# Mutating a minibinder against a BON domain-containing protein

The target is a BON domain-containing protein from Actinomycetes, possibly a single domain of it.

Target sequence: MKTTTTHEHDLQHQVEEALEWAPEIDSALVGVSVIGSTVTLSGQVSSPWQKRLAARTAMRIKGVTSLANDLVVHHLDDPRTDTDVAMAASALIAWNNDVPDQSVKVTVDDHVVTLTGEVLWDYQRQAAHRAVEHLDGVRDVRNRISLTPRPQADAVETEAAVRRAIVRDASVDASHVHVKVHGSRITLTGHVASWSEKRSAAKAAWSSPHVDHVENRITVSAR

Starting binder sequence: MTKEEKEFVKEFKEFLKENEEKGRISSKAVDAFIKLIESFEKSGSPETFSLLLQLFDILQRKLQ

Backbone model:
């Protein structure tokens, strides 16, 4: 005998409704289940972009604090070869002005695109990822691009700079966010009211010229 | 290749060259797109043509 709370039922309905309004997603193929404030998405979508879109749509619903994204990107009847997908992906990356020339290598195996190489900034490797995730014939994108090592910087000064960047973002209530720097690694802890704020805090941390890793341990407190 | 496919390839190549001349697409990016076009010209593969259609649509939307 299964018992679902009114809270969980309401949250499930809100997520389902939000997915129905997202035109890129065939919501009939997406299952939604809720336990507490955790949403699980299951079923299938046509691309990695659609998988990310479904997750973002669900996470924006008030009361959702975590998400399990079990959506499968289906590849049935895709006749494209890995070689052609690799050529297309390489062309899109070469065209992207945010990705430095010759910094990213593309390999494709069983329609999974793997990106490798080195760039200076996190936005550059994210740009490479976004350039190929909408490409037909792509089942998944594995982003293994690394950041070029940077000269050592004063941890206290870096912490202060990152905190100032977070505070400058008017969309983030930084009063409960803590920044810790060890070497070139930043750890964010504390809590914010929304997933959007958690992402904005991490974006601010990644903008530091002395960072090659951000560990985002900020929790989202449902309101 | 069909007449329609030949016309598309010509149009895509002209689009790439025009935008390279205007500085909207780098020569390296043009070379990468040309490699896929040449793969299609050699093979006649419908799958390769499908990718070219998608790429051209992407480029046109962003460059107008």
């Amino acid at each position: 005998m299964k018992t679902t709370t009114t809270h969980e039922h309401d949250l499930q309905h809100q997520v389902e409704e939000a997915l129905e309004w997202a035109p890129e997603i065939d919501s009939a193929l997406v299952g939604v289940s809720v336990i507490g404030s955790t949403v699980t998405l299951s079923g299938q979508v046509s691309s990695p972009w659609q998988k990310r879109l479904a997750a973002r749509t669900a996470m924006r619903i008030k009361g959702v604090t975590s998400l399990a994204n079990d959506l499968v990107v289906h590849h049935l009847d895709d006749p494209r070869t890995d070689t052609d997908v690799a050529m297309a992906a390489s062309a899109l990356i070469a065209w992207n002005n945010d990705v430095p020339d010759q910094s990213v290598k593309v390999t494709v195996d069983d329609h999974v695109v793997t990106l490798t190489g080195e760039v200076l900034w996190d936005y550059q490797r994210q740009a490479a990822h976004r350039a190929v995730e909408h490409l037909d014939g792509v089942r998944d994108v594995r982003n293994r691009i690394s950041l070029t090592p940077r000269p050592q910087a004063d941890a206290v000064e870096t912490e202060a700079a990152v905190r100032r960047a977070i505070v400058r973002d008017a969309s983030v209530d930084a009063s409960h966010v803590h920044v810790k720097v060890h070497g070139s690694r930043i750890t964010l802890t504390g809590h914010v009211a929304s997933w959007s704020e958690k992402r904005s805090a991490a974006k601010a941390a990644w903008s530091s010229p002395h960072v090659d890793h951000v560990e985002n341990r900020i929790t989202v407190s449902a309101r | 290749m069909t007449k329609e496919e030949k016309e598309f390839v010509k149009e895509f190549k002209e689009f790439l060259k025009e935008n390279e001349e205007k500085g909207r697409i780098s020569s390296k990016a043009v070379d990468a797109f040309i490699k896929l076009i040449e793969s299609f010209e050699k093979s006649g593969s419908p799958e390769t043509f499908s990718l070219l259609l998608q790429l051209f649509d992407i480029l046109q939307r962003k460059l107008q």

All structures and binding outcomes here come from computation, not experiment.

1. Ser50, in the binder's helix 3, hydrogen-bonds to the target's Arg80. What does Ser50Glu do? It ranks far worse than the starting design, which remains the running best. No reliable binding pose emerges. Glutamate might seem a natural partner for arginine, but its longer side chain may not fit the geometry that serine satisfies.

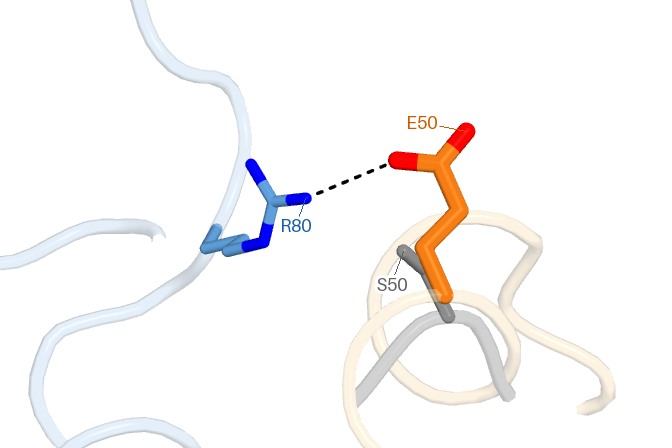
Ser50Glu is shown beside target Arg80, with the old side chain gray, the new one orange and target residues blue. Throughout, dashed lines are the polar contacts of just the one model drawn; the discussion ignores those that don't recur across predictions.

2. Binder loop residue Arg24 grazes target Trp95, while Phe33 in helix 2 rests against target Ala91 and Trp95. How does Arg24Lys/Phe33Trp fare? The pair is far inferior by the score, and the binder cannot be placed with confidence. Crowding by the larger ring is plausible, although this trial alone cannot separate the mutations.

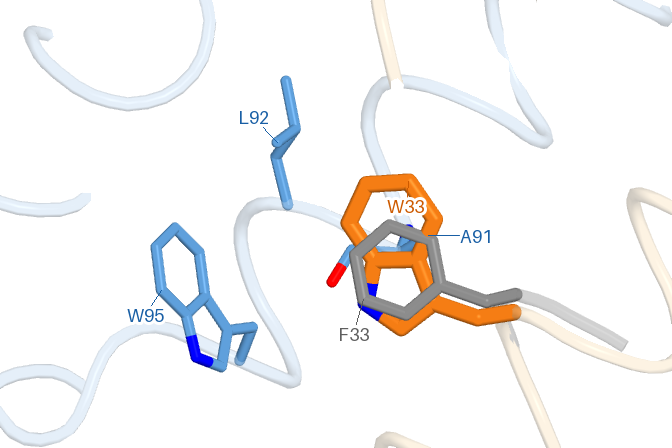
Phe33Trp is overlaid on the earlier pose, near target Ala91, Leu92 and Trp95.

3. In binder helix 3, Thr48 touches and hydrogen-bonds to target Asp84, and Leu55 lies against target Ala88 and Leu92. What follows from Thr48Ala/Leu55Met? The design ranks worse. Met55 keeps leucine's partners, but Ala48 only brushes Asp84. Elsewhere, binder Ser39 gains target Met87 and binder Ala29 loses target Ala94. The missing hydrogen bond is a likely cost, though methionine may contribute.

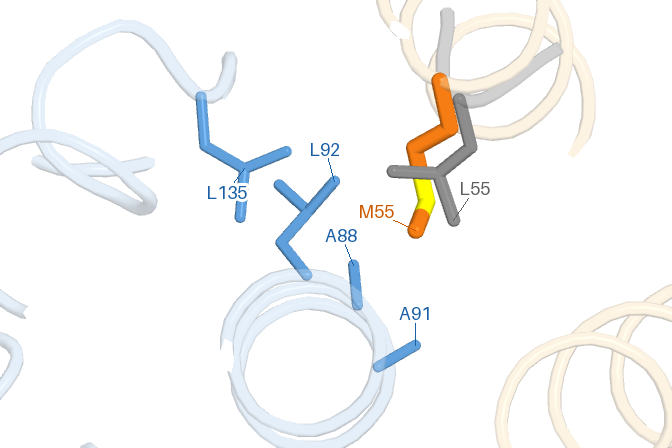
Leu55Met appears with target Ala88, Ala91, Leu92 and Leu135.

4. Gln54 in binder helix 3 hydrogen-bonds to the target backbone at His134 and Asp136 and touches Leu135 and Asp136. With binder Phe33 sitting on target Ala91 and Trp95, what is expected of Phe33His/Gln54Glu? It is predicted to weaken binding greatly, leaving no dependable pose. Either mutation could be responsible: histidine offers less nonpolar surface, and glutamate replaces a hydrogen-bond donor with negative charge near Asp136.

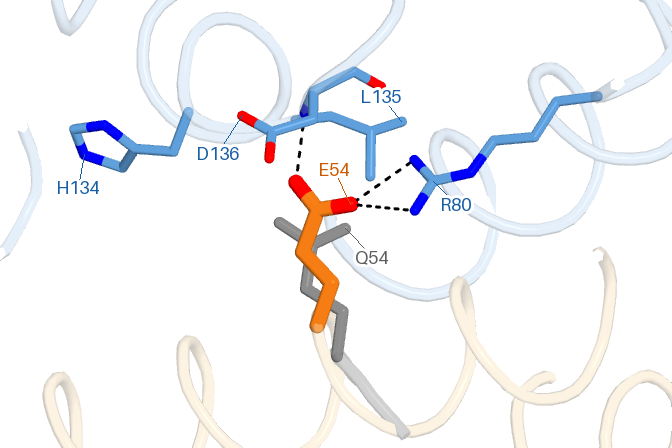
Gln54Glu appears with target Arg80, His134, Leu135 and Asp136.

5. Leu53 in binder helix 3 has no consistent contact with the target. Does Leu53Gln matter? The ranking is about the same, and the mutation is not kept. Glutamine finds no steady partner either, which probably explains the tolerance.

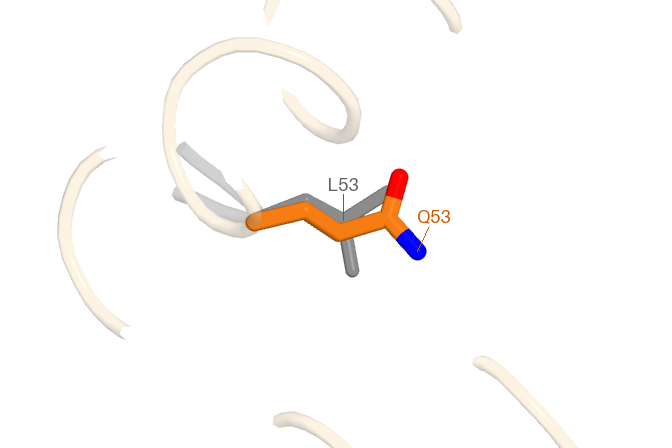
Leu53Gln is shown with no target residue near enough to draw.

6. What happens when Gln54Ile alone replaces the binder glutamine that bonds to the backbone of target His134 and Asp136? The design ranks far worse, and its pose is uncertain. Isoleucine's side chain cannot donate a hydrogen bond, a limitation shared by charged glutamate, so this site appears to need the amide.

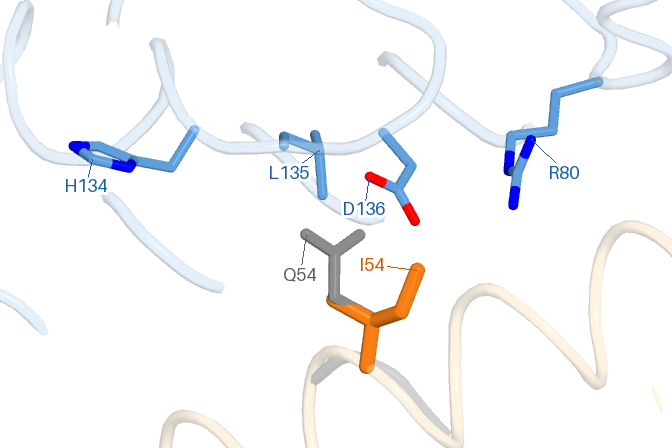
Gln54Ile is overlaid on the earlier pose, near target His134, Leu135 and Asp136.

7. How does Phe33Trp fare by itself, at the binder position facing target Ala91 and Trp95? It is far inferior by the score, again without a trustworthy pose. This mutation is thus sufficient to explain trial 2, perhaps because the indole is too bulky for the space phenylalanine fills.

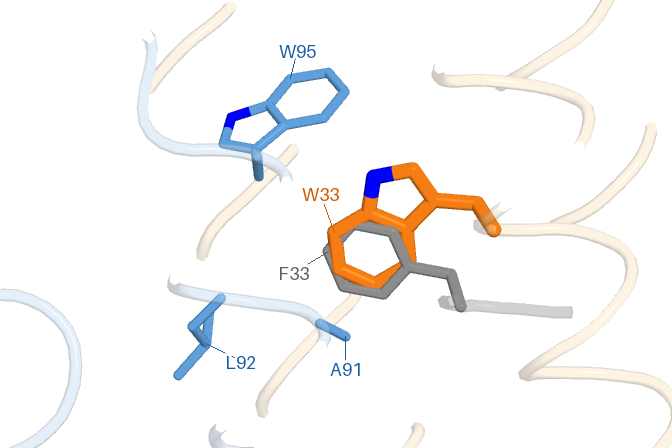
Phe33Trp appears with target Ala91, Leu92 and Trp95.

8. Leu63, at the end of binder helix 3, leans on target Trp95. What does Leu63Arg change? Predicted binding is essentially unchanged, so leucine stays. Arg63 still touches Trp95, and binder Lys28 picks up target Gln102. Arginine's hydrocarbon stretch may stand in for leucine against the ring.

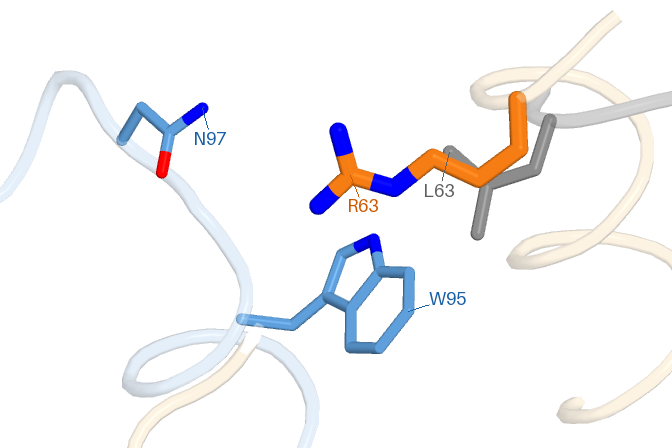
Leu63Arg appears with target Trp95 and Asn97.

9. Neighboring binder residue Lys62 also lies against target Trp95. How does Lys62Trp rank? It ranks far worse, and no convincing complex is modelled. There are no new contacts to interpret, but a rigid indole may not fit where flexible lysine does.

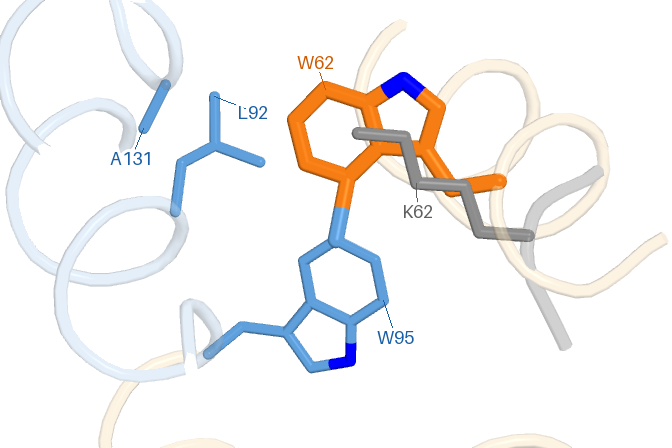
Lys62Trp appears with target Leu92, Trp95 and Ala131.

10. Ser39 in binder helix 2 only skims target Asp84 and Met87. What comes of Ser39Arg? It is predicted to strengthen binding and becomes the running best. Arg39 forms a salt bridge with Asp84 and lies along target Thr83, Asp84 and Met87, while binder Lys28 gains target Asp101. Arginine's reach and positive charge probably engage an acidic spot that serine is too short to use.

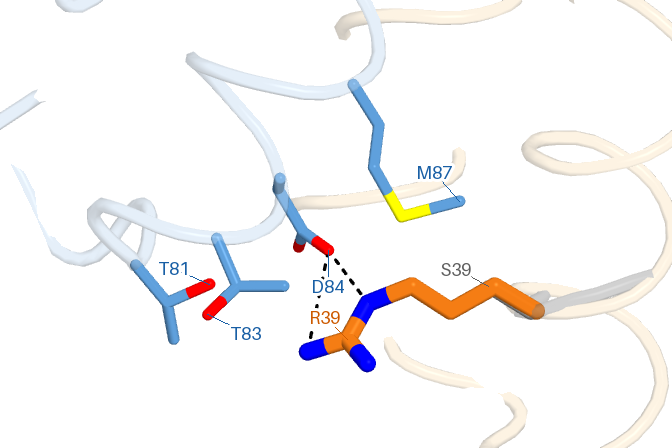
Ser39Arg appears with target Thr81, Thr83, Asp84 and Met87.

11. Leu59 in binder helix 3 contacts target Trp95. With Arg39 in place, what does Leu59Met do? The result is superior by the score and is carried forward. Met59 still meets Trp95, while binder Ile58 loses target Leu92. These contacts do not explain the gain, though flexible methionine may settle more comfortably against the ring.

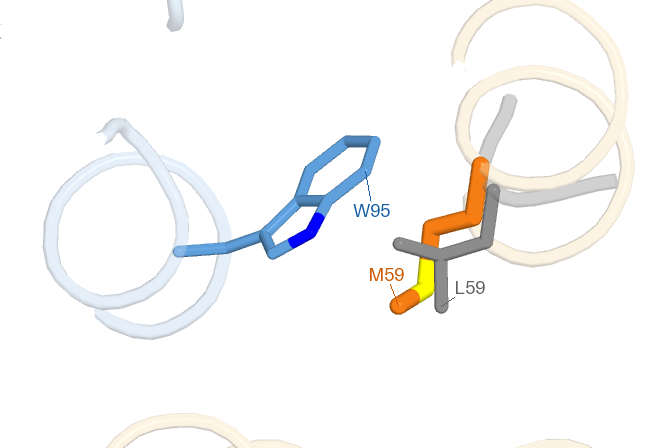
Leu59Met is shown beside target Trp95.

12. Lys28 in binder helix 2 now makes a salt bridge with target Asp101, and Glu47 in helix 3 touches target Pro79 and Arg80. How does Lys28Arg/Glu47Phe compare? It ranks better, and both mutations join the running best. Arg28 keeps the salt bridge and touches target Gln102. Phe47 nestles against target Thr81, Asp84, Val85, Asp136 and Gly137, while binder Leu51 loses Arg80. Burying the ring between the target's helix and loop may help, but neither mutation is tested alone.

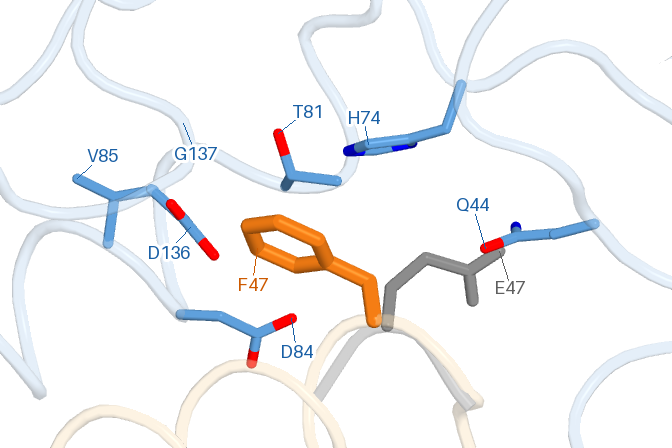
Glu47Phe appears near target Thr81, Asp84, Val85, Asp136 and Gly137, with the old binder overlaid on the new pose.

13. Binder Arg39 pairs with target Asp84 and touches Thr83 and Met87, while binder Lys62 meets target Trp95. What is the effect of Arg39Gln/Lys62Pro? It is predicted to weaken binding greatly. Gln39 keeps Met87 but trades the salt bridge for a hydrogen bond, and Pro62 has no steady partner. The pose shifts: binder Phe15 and Asn19 reach Trp95 as Ala29 leaves it, and binder Phe47 exchanges target Thr81 and Asp84 for Pro79. Lost charge and proline's disruption of the helix could both contribute.

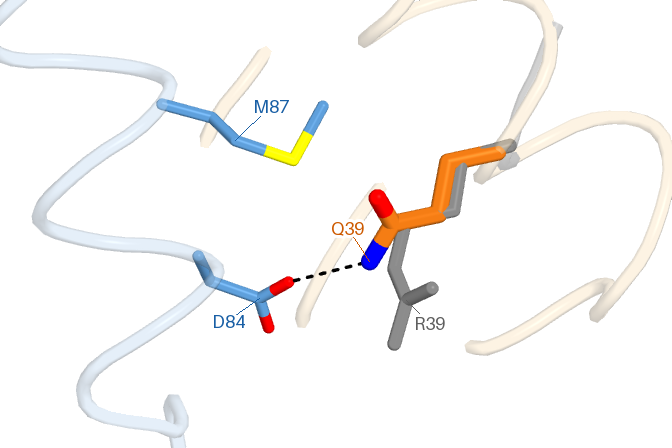
Arg39Gln appears near target Asp84 and Met87, with the old binder overlaid on the new pose.

14. In the running best, Phe33 sits against target Ala91, Leu92 and Trp95. What does the added hydroxyl of Phe33Tyr bring? The design is far inferior by the score. Tyr33 hydrogen-bonds to the Ala91 backbone and keeps Trp95 but loses Leu92, and binder Gln54 no longer rests against target Asp136. Together with the tryptophan and histidine variants, this suggests a snug, nonpolar site where a new hydrogen bond cannot offset a poorer fit.

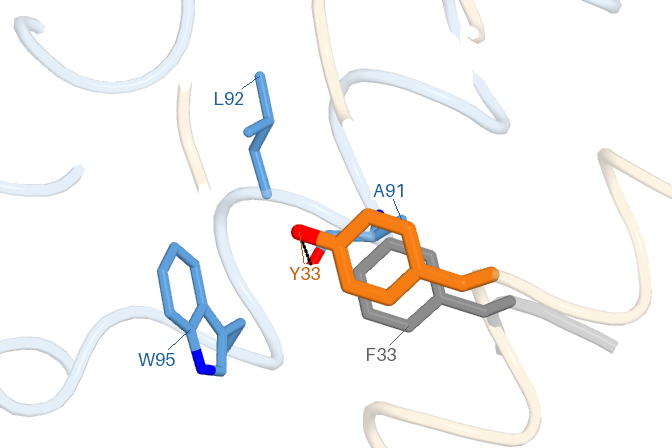
Phe33Tyr appears with target Ala91, Leu92 and Trp95.

15. Binder Leu63 still leans on target Trp95. How does Leu63Phe fare? It ranks about level with the running best and is not adopted. Phe63 keeps that contact, and binder Leu53 gains target Trp49. Since leucine, arginine and phenylalanine all serve, this helix end seems permissive.

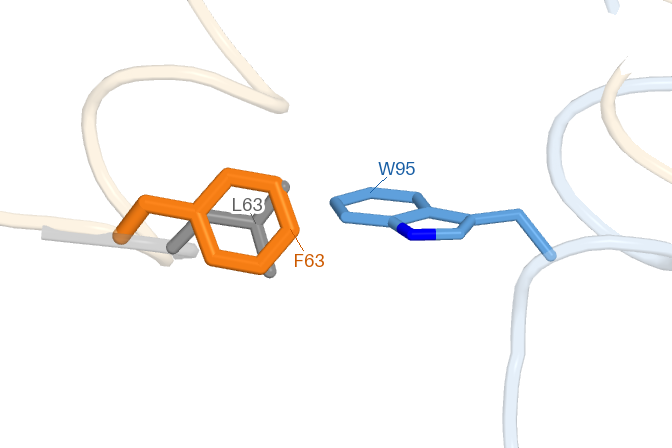
Leu63Phe appears beside target Trp95, with the old binder overlaid on the new pose.

16. Ala29 in binder helix 2 touches target Ala94 and Trp95, and binder Lys62 shares that tryptophan. Where does Ala29Leu/Lys62Val rank? It ranks far worse. Both new residues keep their partners and binder Leu36 gains target Asp84, but binder Arg28, Ala32 and Phe33 lose target Gln102, Ala91 and Trp95, respectively. Leucine may wedge helix 2 away, although valine, a poor helix former, could share the blame.

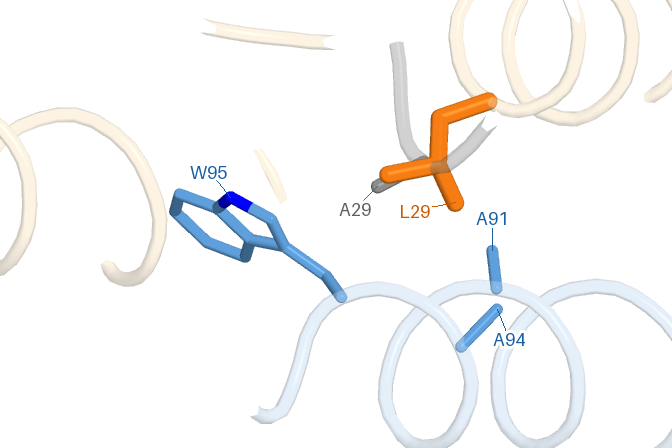
Ala29Leu appears with target Ala91, Ala94 and Trp95.

17. Arg24, in the binder's loop, makes only glancing contact with target Trp95. Does Arg24Gln alter the prediction? It makes little difference, and arginine stays. Gln24 grazes Trp95 too, suggesting that the charge here contributes little.

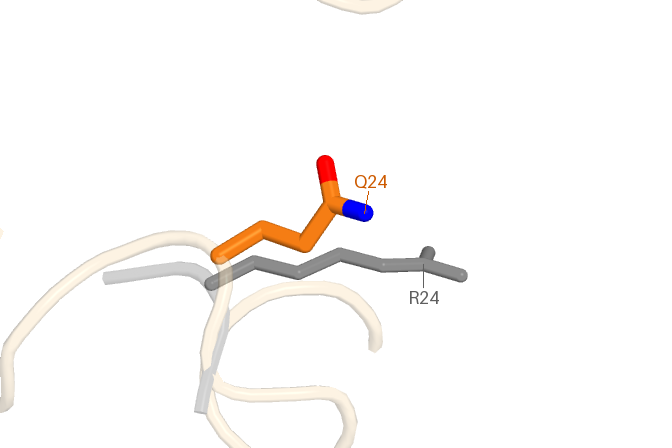
Arg24Gln is shown with no target residue close enough to include.

18. Leu51 in binder helix 3 sits among target Asp84, Ala88, Leu135 and Asp136. What results from Leu51Asn? It is predicted to weaken binding sharply. Asn51 gives up those contacts for a hydrogen bond to target Arg80. Binder Arg39 gains a hydrogen bond to target Thr81 but stops lying against Asp84, and binder Phe47 slips from Thr81 and Asp84 to target Pro79. Removing a hydrophobic anchor probably unsettles its neighbors.

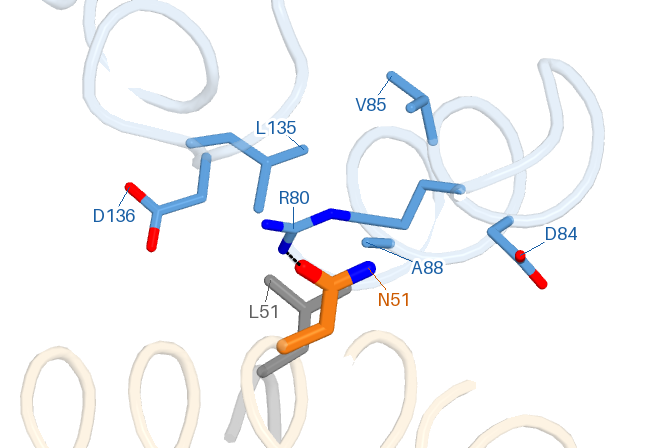
Leu51Asn appears with target Arg80, Asp84, Ala88, Leu135 and Asp136.

The overall best design comes from trial 12, carries Lys28Arg/Ser39Arg/Glu47Phe/Leu59Met and ranks far better than the start, with a confidently predicted interface.

Final binder sequence: MTKEEKEFVKEFKEFLKENEEKGRISSRAVDAFIKLIERFEKSGSPFTFSLLLQLFDIMQRKLQ

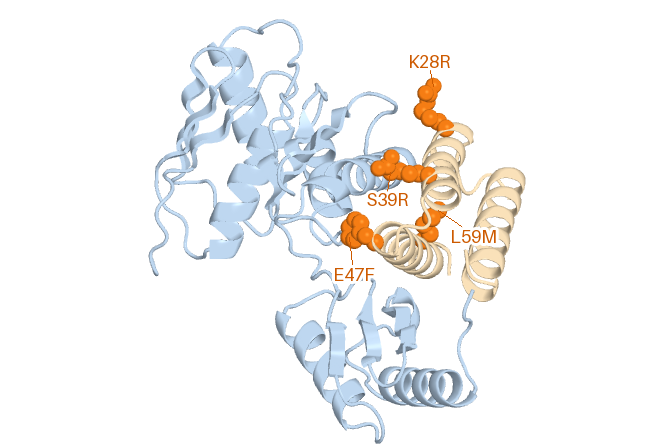
The final complex shows the target in pale blue and the binder in pale orange, with mutated side chains as orange spheres.

The predictions favor two binder helices covering the target's helical face from Asp84 to Trp95. The binder's nonpolar center uses phenylalanine at 33, leucines at 36, 51 and 55, methionine at 59, and probably small residues at 29 and 32. Around it, binder Arg39 and Thr48 supply a positive charge and a hydroxyl to target Asp84, and binder Gln54 offers an amide to the target's loop backbone. Binder Arg28 and Phe47 are favored as a pair, while positions 24, 53 and 63 tolerate the single mutations tried.

The same predictions argue against a larger or more polar ring at binder position 33, glutamate at 50, asparagine at 51, loss of the amide at 54 and tryptophan in place of Lys62. Less certainly, because the evidence comes from paired mutations, they discourage bulk at 29, loss of the hydroxyl at 48, and proline or valine at 62.